Target, the intestinal fatty acid-binding protein of Xenopus: MAFDGTWKVDRSENYEKFMEVMGVNIVKRKLGAHDNLKVIIQQDGNNFTVKESSTFRNIEIKFTLAQPFEYSLADGTELNGAWFLQDNQLLGTFTRKDNGKVLQTTRQIIGDELVQTYEYEGTESKRIFKRG

Starting binder, a 117-residue nanobody: QVQLAESGGGLVQPGGSLRLSCSASGGIAIGPIAGWYRQAPGKQRELVASILSYRIIYTNYADSVKGRFTISRDNVEKRVYLEMNNLKPEDTAVYYCNALVKHDFYWGQGTQVTVSS

Modelled complex:
């Protein structure tokens, strides 16, 4: 499947500002800005297994498209949401349990790169991954 | 405590139609993600249809219901619907609404749909 494989973060746009608007403290923001995040994606039909490896943690996330699941960000922010797939684009919509505000994120293959976008409270960010 | 309520189930002949409705207690708005699930006796609960309404609308359907069922929402009435057309005996099940309300996902108690001649 198009998203399958090992992806390593190559570059980010506006990511530190995005983390600030999300309420991530300065120490974690600096760690996140320099993190060598690796993501291993495996898709089997509507079922995804995503392994995230970073200086913060190693976690495995399993979800089924269009079905709700819970996810914790590295700073401990708890989210409820789901991923949808349309036109070869993953669209993730998550609501924060602490305040009800919405984090919108997408994943799309553009050329040989995985582009992940983020939107929260009007602030937009990108992280761009290359196959590793 | 938030509760979801389903309505619109019942007994219908094969080929018939039903419209299910889901709403949250207290007139509370349903958030951006909602879905309909069903469970037949002795089977696991399965996703039938889901809707995401945030900036644009995305819908997803189980293959077994594509072209026959339509999920939609009405933000004025604060309801999520499942329009079921051309019903078949294999659609017989308890149908459950699951939706994000305020900060969490909730399940309704279910409404029975029976398709039998």
């Amino acid at each position: 499947m198009a998203f399958d494989g090992t992806w390593k973060v190559d570059r980010s746009e506006n990511y530190e500002k995005f983390m600030e608007v999300m309420g991530v403290n300065i120490v974690k923001r600096k760690l996140g800005a320099h993190d060598n995040l690796k993501v291993i994606i495996q898709q089997d039909g509507n079922n995804f297994t995503v392994k995230e490896s970073s200086t913060f943690r190693n976690i495995e996330i399993k979800f089924t498209l269009a079905q709700p699941f819970e996810y914790s960000l590295a700073d401990g922010t708890e989210l409820n949401g789901a991923w949808f797939l349309q036109d070869n684009q993953l669209l993730g919509t998550f609501t924060r349990k602490d305040n009800g505000k919405v984090l919108q994120t997408t994943r799309q293959i553009i050329g040989d790169e995985l582009v992940q976008t983020y939107e929260y409270e009007g602030t937009e960010s990108k992280r761009i991954f290359k196959r590793g | 405590q938030v509760q979801l309520a389903e309505s619109g189930g019942g007994l219908v002949q094969p080929g018939g139609s039903l419209r299910l409705s889901c709403s949250a207690s207290g007139g509370i708005a349903i958030g951006p993600i909602a879905g309909w699930y069903r469970q037949a006796p002795g089977k696991q609960r399965e996703l039938v249809a889901s809707i995401l309404s945030y900036r644009i609308i995305y819908t997803n359907y189980a293959d077994s219901v594509k072209g026959r069922f339509t999920i939609s929402r009405d933000n004025v009435e604060k309801r999520v619907y499942l329009e079921m057309n051309n019903l078949k005996p294999e659609d017989t099940a308890v149908y459950y609404c699951n939706a994000l309300v305020k900060h969490d996902f909730y399940w309704g108690q279910g409404t029975q749909v029976t398709v039998s001649s």

The site spans target strands bearing N80, F84, T93, V102 and E119, flanked by target loops around A66–P68 and K97. Residues are numbered sequentially along each chain, not by an antibody scheme. All structures and binding effects described here are computed rather than measured. Each variant mutates the template, the best binder so far.

## I56K/N98W

Binder I56 in CDR2 has no stable target contact, and N98 in CDR3 only grazes target P68. The I56K/N98W variant is predicted to bind far better and becomes the template. W98 lies against target Q67 and P68, while binder Y37 gains a hydrogen bond to target Q67, and binder S50 to the backbone of target A66. K56 remains unengaged, which suggests that the large indole helps seat this loop, although neither mutation is tested alone.

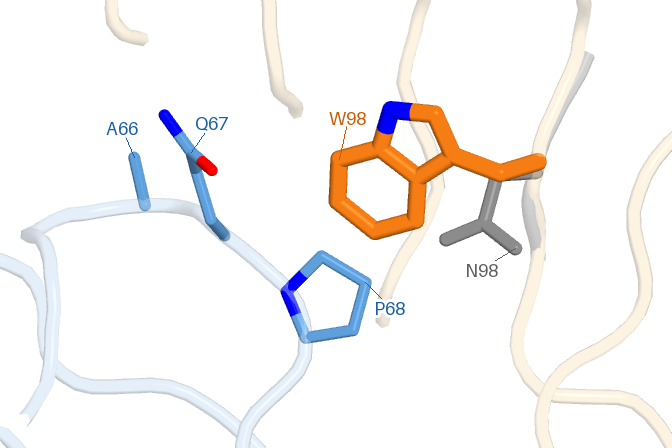
Binder N98W beside target A66, Q67 and P68, with the old side chain gray, the new one orange and target residues blue. Only one of the repeated predictions is pictured each time, with dashes for its possible hydrogen bonds; the text goes by what most predictions agree on, which may be fewer bonds.

## W98I/D104N

In CDR3, W98 covers target Q67 and P68, while D104 hydrogen-bonds to target N80 and forms a salt bridge with target K97. For W98I/D104N, the computed verdict is strongly unfavorable, and the template stands. The binder can no longer be placed reliably. Losing the broad ring, the negative charge or both may be responsible.

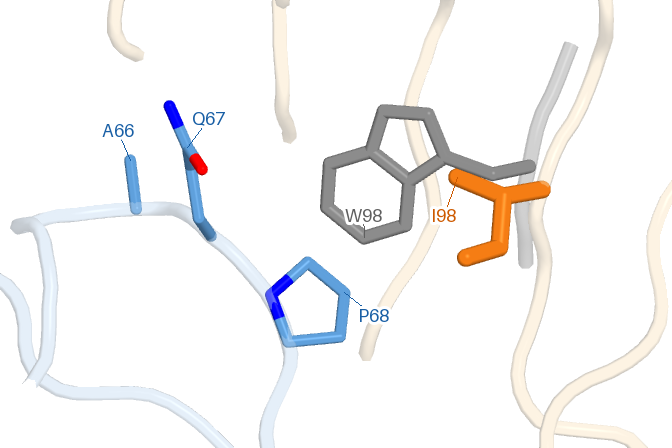
Binder W98I beside target A66, Q67 and P68.

## K102G/H103S

In CDR3, K102 brushes target T95. Binder H103 rests on target K97, N99 and G100, hydrogen-bonding to the K97 backbone and, through its own backbone, to target N80. If we introduce K102G/H103S, we see tighter predicted binding, and both mutations are carried forward.

G102 still brushes T95, and S103 keeps the N80 bond and K97 packing but not the histidine's other contacts. Binder D104 also loses its bond to target N80. These contacts do not explain the gain; smaller residues may let the loop settle with less strain.

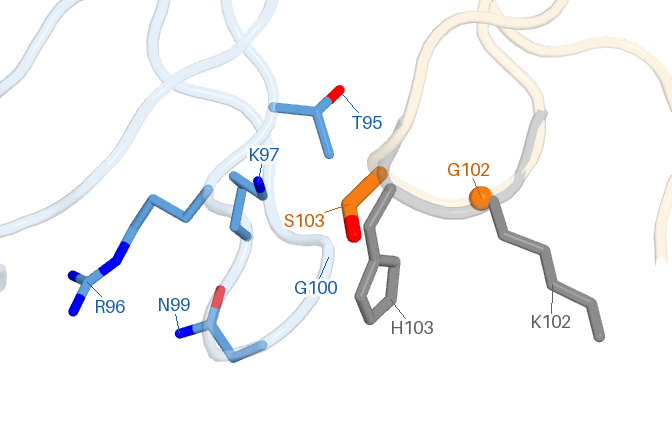
Binder K102G/H103S beside target T95, R96, K97, N99 and G100.

## K56R

K56 in CDR2 makes no lasting contact with the target. In the prediction, K56R appears neutral, so lysine stays. Arginine finds no steady partner either, as might be expected of a charge-conserving exchange outside the interface.

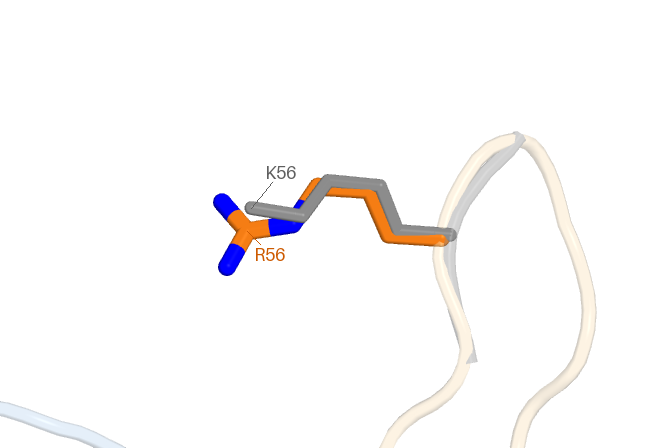
Binder K56R, with no target residue near enough to be drawn.

## Y54D

Y54 in CDR2 lies across target T93, V102 and Q104. The Y54D variant is predicted to bind much worse and is set aside. No dependable bound arrangement emerges. Aspartate probably cannot cover this partly nonpolar strand surface, and its charge would be costly to bury.

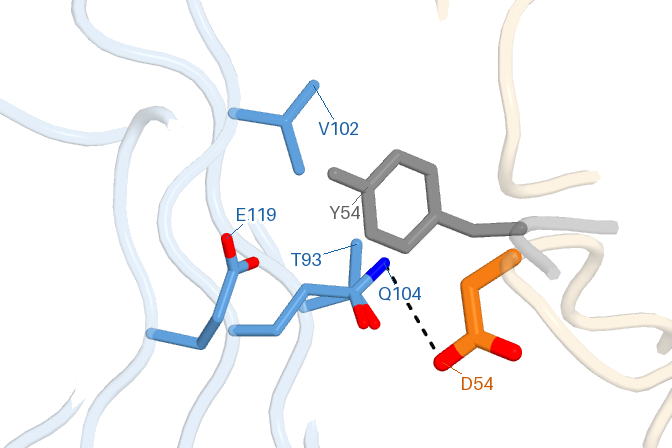
Binder Y54D beside target T93, V102, Q104 and E119.

## P32I

P32 in CDR1 makes only glancing contact with target T95. For P32I, the computed verdict is favorable, and the variant becomes the template. I32 reaches target V102; elsewhere, binder S103 gains a hydrogen bond to the backbone of target R96, and binder L52 leaves target L91. Hydrophobic contact between isoleucine and valine plausibly helps, as may release of proline's backbone constraint.

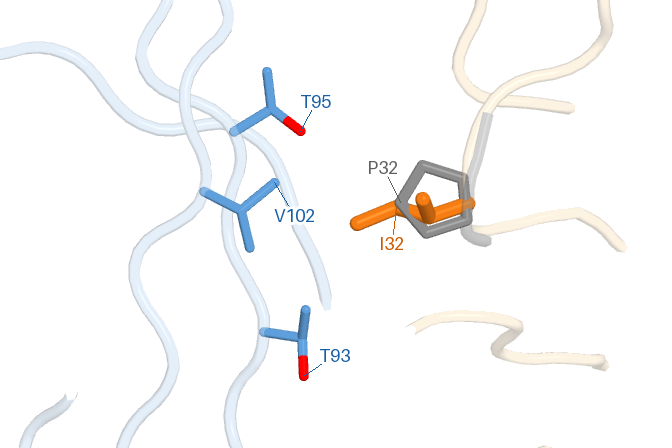
Binder P32I beside target T93, T95 and V102.

## I33V

I33 in CDR1 sits over target G81 and A82. With I33V, we see steady predicted binding, and the template is retained. Valine contacts target F84 instead, as binder Y58 now does, and binder I32 adds target T93 and F94. This redistribution may offset the shorter side chain.

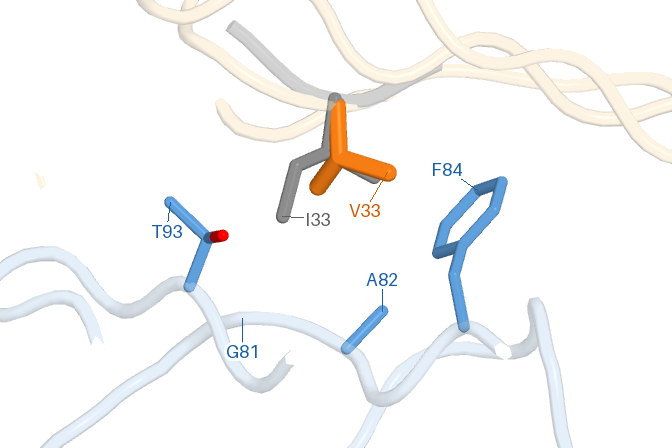
Binder I33V beside target G81, A82, F84 and T93.

## I33L/L100I

Binder I33 covers target G81 and A82, while L100 in CDR3 skims target N80 and T95. As modelled, I33L/L100I appears to compromise binding severely and is not kept. L33 adds target P68 and F84, I100 remains marginal, and binder S103 shifts its hydrogen bond from the backbone of target R96 to that of K97. The broader packing leaves the loss unexplained, though altered branching at either position might strain the fit.

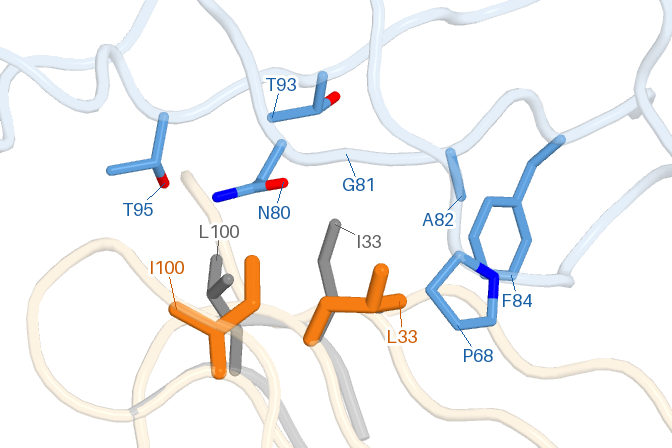
Binder I33L/L100I beside target P68, N80, G81, A82, F84, T93 and T95.

## S103W/F105I

In CDR3, S103 engages target N80, R96 and K97, and F105 rests on target P68, N80 and G81. The S103W/F105I variant is expected to bind far worse and is dropped. Its position on the target is too uncertain to assign contacts. Tryptophan may crowd the target's K97 loop, and isoleucine lacks the flat face that suits proline and glycine.

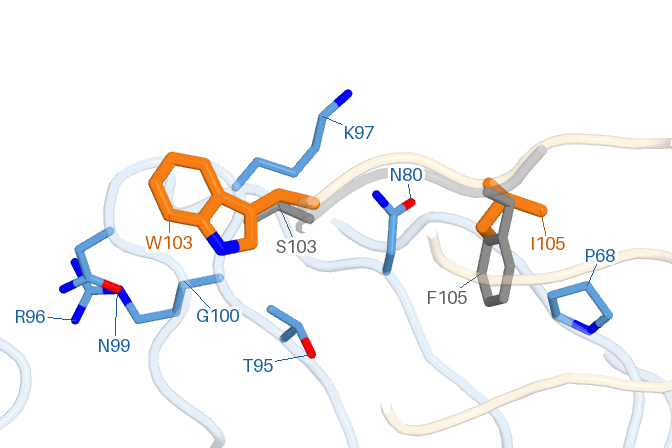
Binder S103W/F105I beside target residues including P68, N80, R96 and K97.

## D104W/F105I

Binder D104 pairs with the positive charge of target K97, and neighboring F105 covers target P68, N80 and G81. For D104W/F105I, the predicted verdict is strongly unfavorable, leaving the template unchanged. W104 touches K97 but cannot form the salt bridge, I105 misses G81, and binder W107 loses target P68. Both lost charge pairing and reduced packing could contribute.

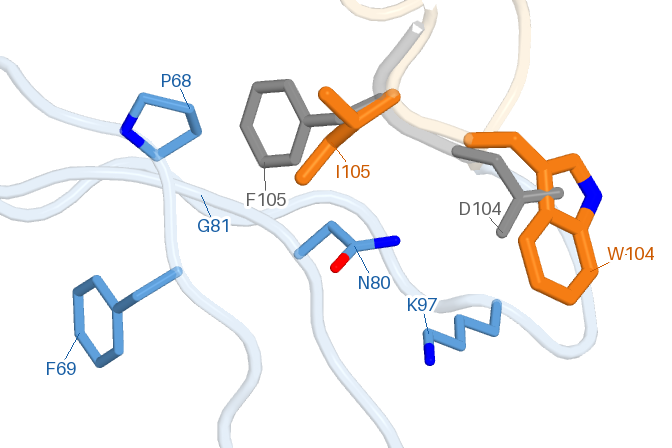
Binder D104W/F105I beside target P68, F69, N80, G81 and K97.

## S50N/Y58T

In CDR2, S50 sits against target A66 and F84 and hydrogen-bonds to the A66 backbone, while Y58 lies on target Q86 and L91. If we introduce S50N/Y58T, predicted binding is much looser, so neither mutation is kept.

N50 retains only F84, and T58 scarcely reaches Q86. Binder Y37 switches its hydrogen bond from target Q67 to the A66 backbone, and binder I33 and L47 lose target A82 and Q67, respectively. A new bond from binder Y54 to target E119 apparently cannot compensate for the disturbed packing.

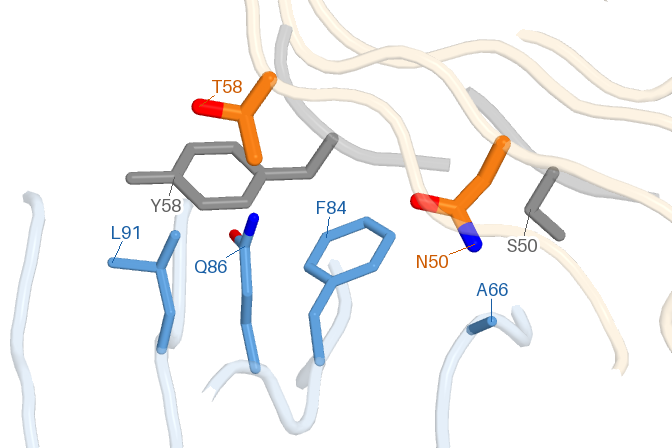
Binder S50N/Y58T beside target A66, F84, Q86 and L91.

## Y54N

The ring of binder Y54 spans target T93, V102 and Q104. In the computation, Y54N appears to weaken binding greatly, and tyrosine stays. N54 only grazes Q104, although binder L52 regains target L91. Since neutral asparagine fares badly, as aspartate does, the missing aromatic surface is a likelier common cause than charge.

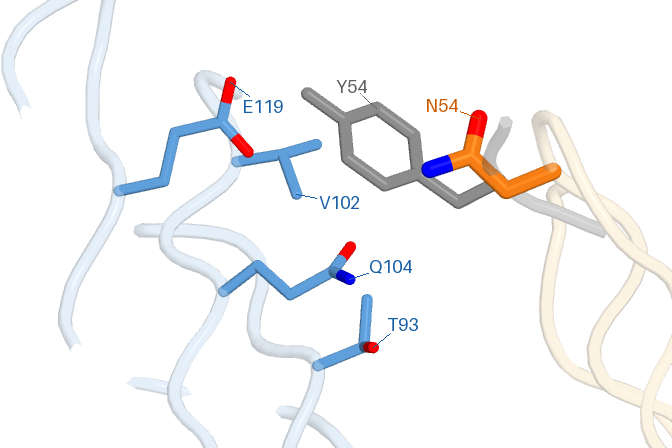
Binder Y54N beside target T93, V102, Q104 and E119.

## S103R

Binder S103 touches target K97 and hydrogen-bonds to target N80 and the R96 backbone. The S103R variant is predicted to bind about equally and is not adopted. Arginine keeps the main-chain bond to N80, bonds to the backbone of target K97 and D98, and lies along target K97, N99 and G100. The cost of ordering a long, flexible side chain may cancel the added contacts.

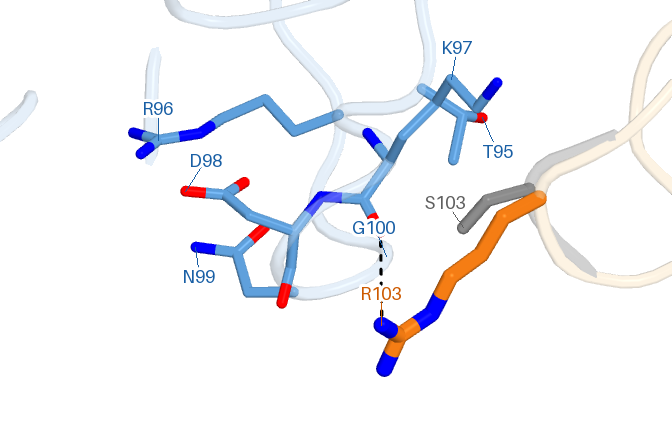
Binder S103R beside target T95 through G100.

## L52F/F105W

L52 in CDR2 contacts target F84 and T93, and F105 in CDR3 contacts target P68, N80 and G81. For L52F/F105W, the modelled verdict is strongly unfavorable, and the template stands. F52 adds target L91, while W105 adds target E70 and a hydrogen bond to N80. However, binder S50 loses its packing against target A66 and F84, and binder Y54 loses target T93. Either larger ring may displace well-seated neighbors.

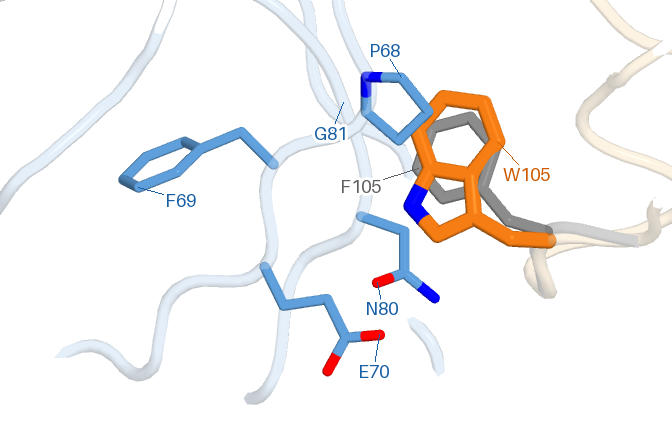
Binder F105W beside target P68, F69, E70, N80 and G81.

## Y54N/R55H

In CDR2, Y54 covers target T93, V102 and Q104, and R55 forms a salt bridge with target E119. With Y54N/R55H, we see far looser predicted binding, and the variant is discarded. N54 merely brushes T93 and Q104, H55 has no stable partner, and binder S103 loses its bond to target R96, although binder I32 and L52 gain some packing. Y54N alone already causes a large predicted loss, so the cost of removing the salt bridge is unresolved.

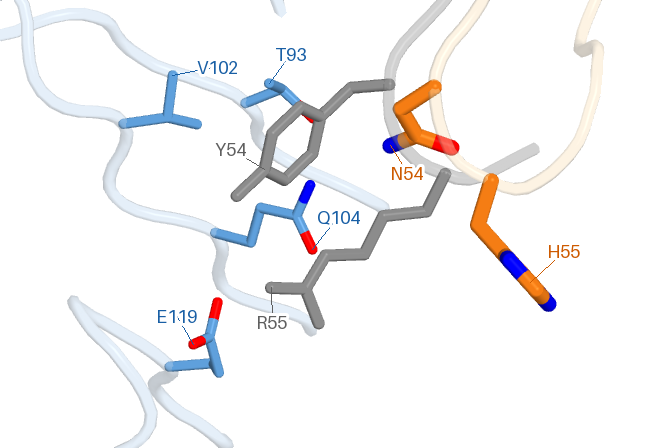
Binder Y54N/R55H beside target T93, V102, Q104 and E119.

## The resulting design

The best design carries P32I/I56K/N98W/K102G/H103S. It is predicted to bind far better than the starting nanobody, with a confidently modelled interface.

Its sequence is: QVQLAESGGGLVQPGGSLRLSCSASGGIAIGIIAGWYRQAPGKQRELVASILSYRKIYTNYADSVKGRFTISRDNVEKRVYLEMNNLKPEDTAVYYCWALVGSDFYWGQGTQVTVSS

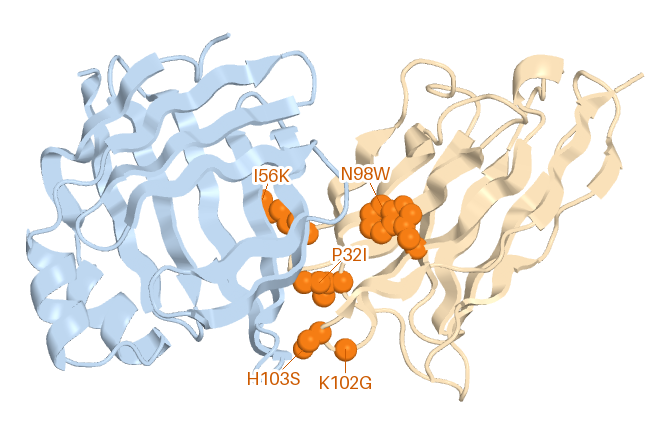
The final complex, with the target pale blue, the binder pale orange and side chains that differ from the start as orange spheres.

Against this target, the predictions favor aromatic and hydrophobic cover of the strands and the A66–P68 loop. The clearest evidence supports binder tyrosine 54 over target T93, V102 and Q104, and isoleucine 32 against target V102. Paired mutations also support, less directly, binder W98 and F105 around target P68, Y58 over target Q86 and L91, and L52 on target F84 and T93. Small residues are favored at binder positions 50, 102 and 103, and the best design retains salt bridges from D104 to target K97 and from R55 to target E119.

The binder tolerates valine at 33 and arginine at 56 or 103 without predicted gain. The predictions argue against short polar residues at 54, and against combinations that strip interface rings, alter branching at 33 and 100, or enlarge both 52 and 105, even where new contacts appear.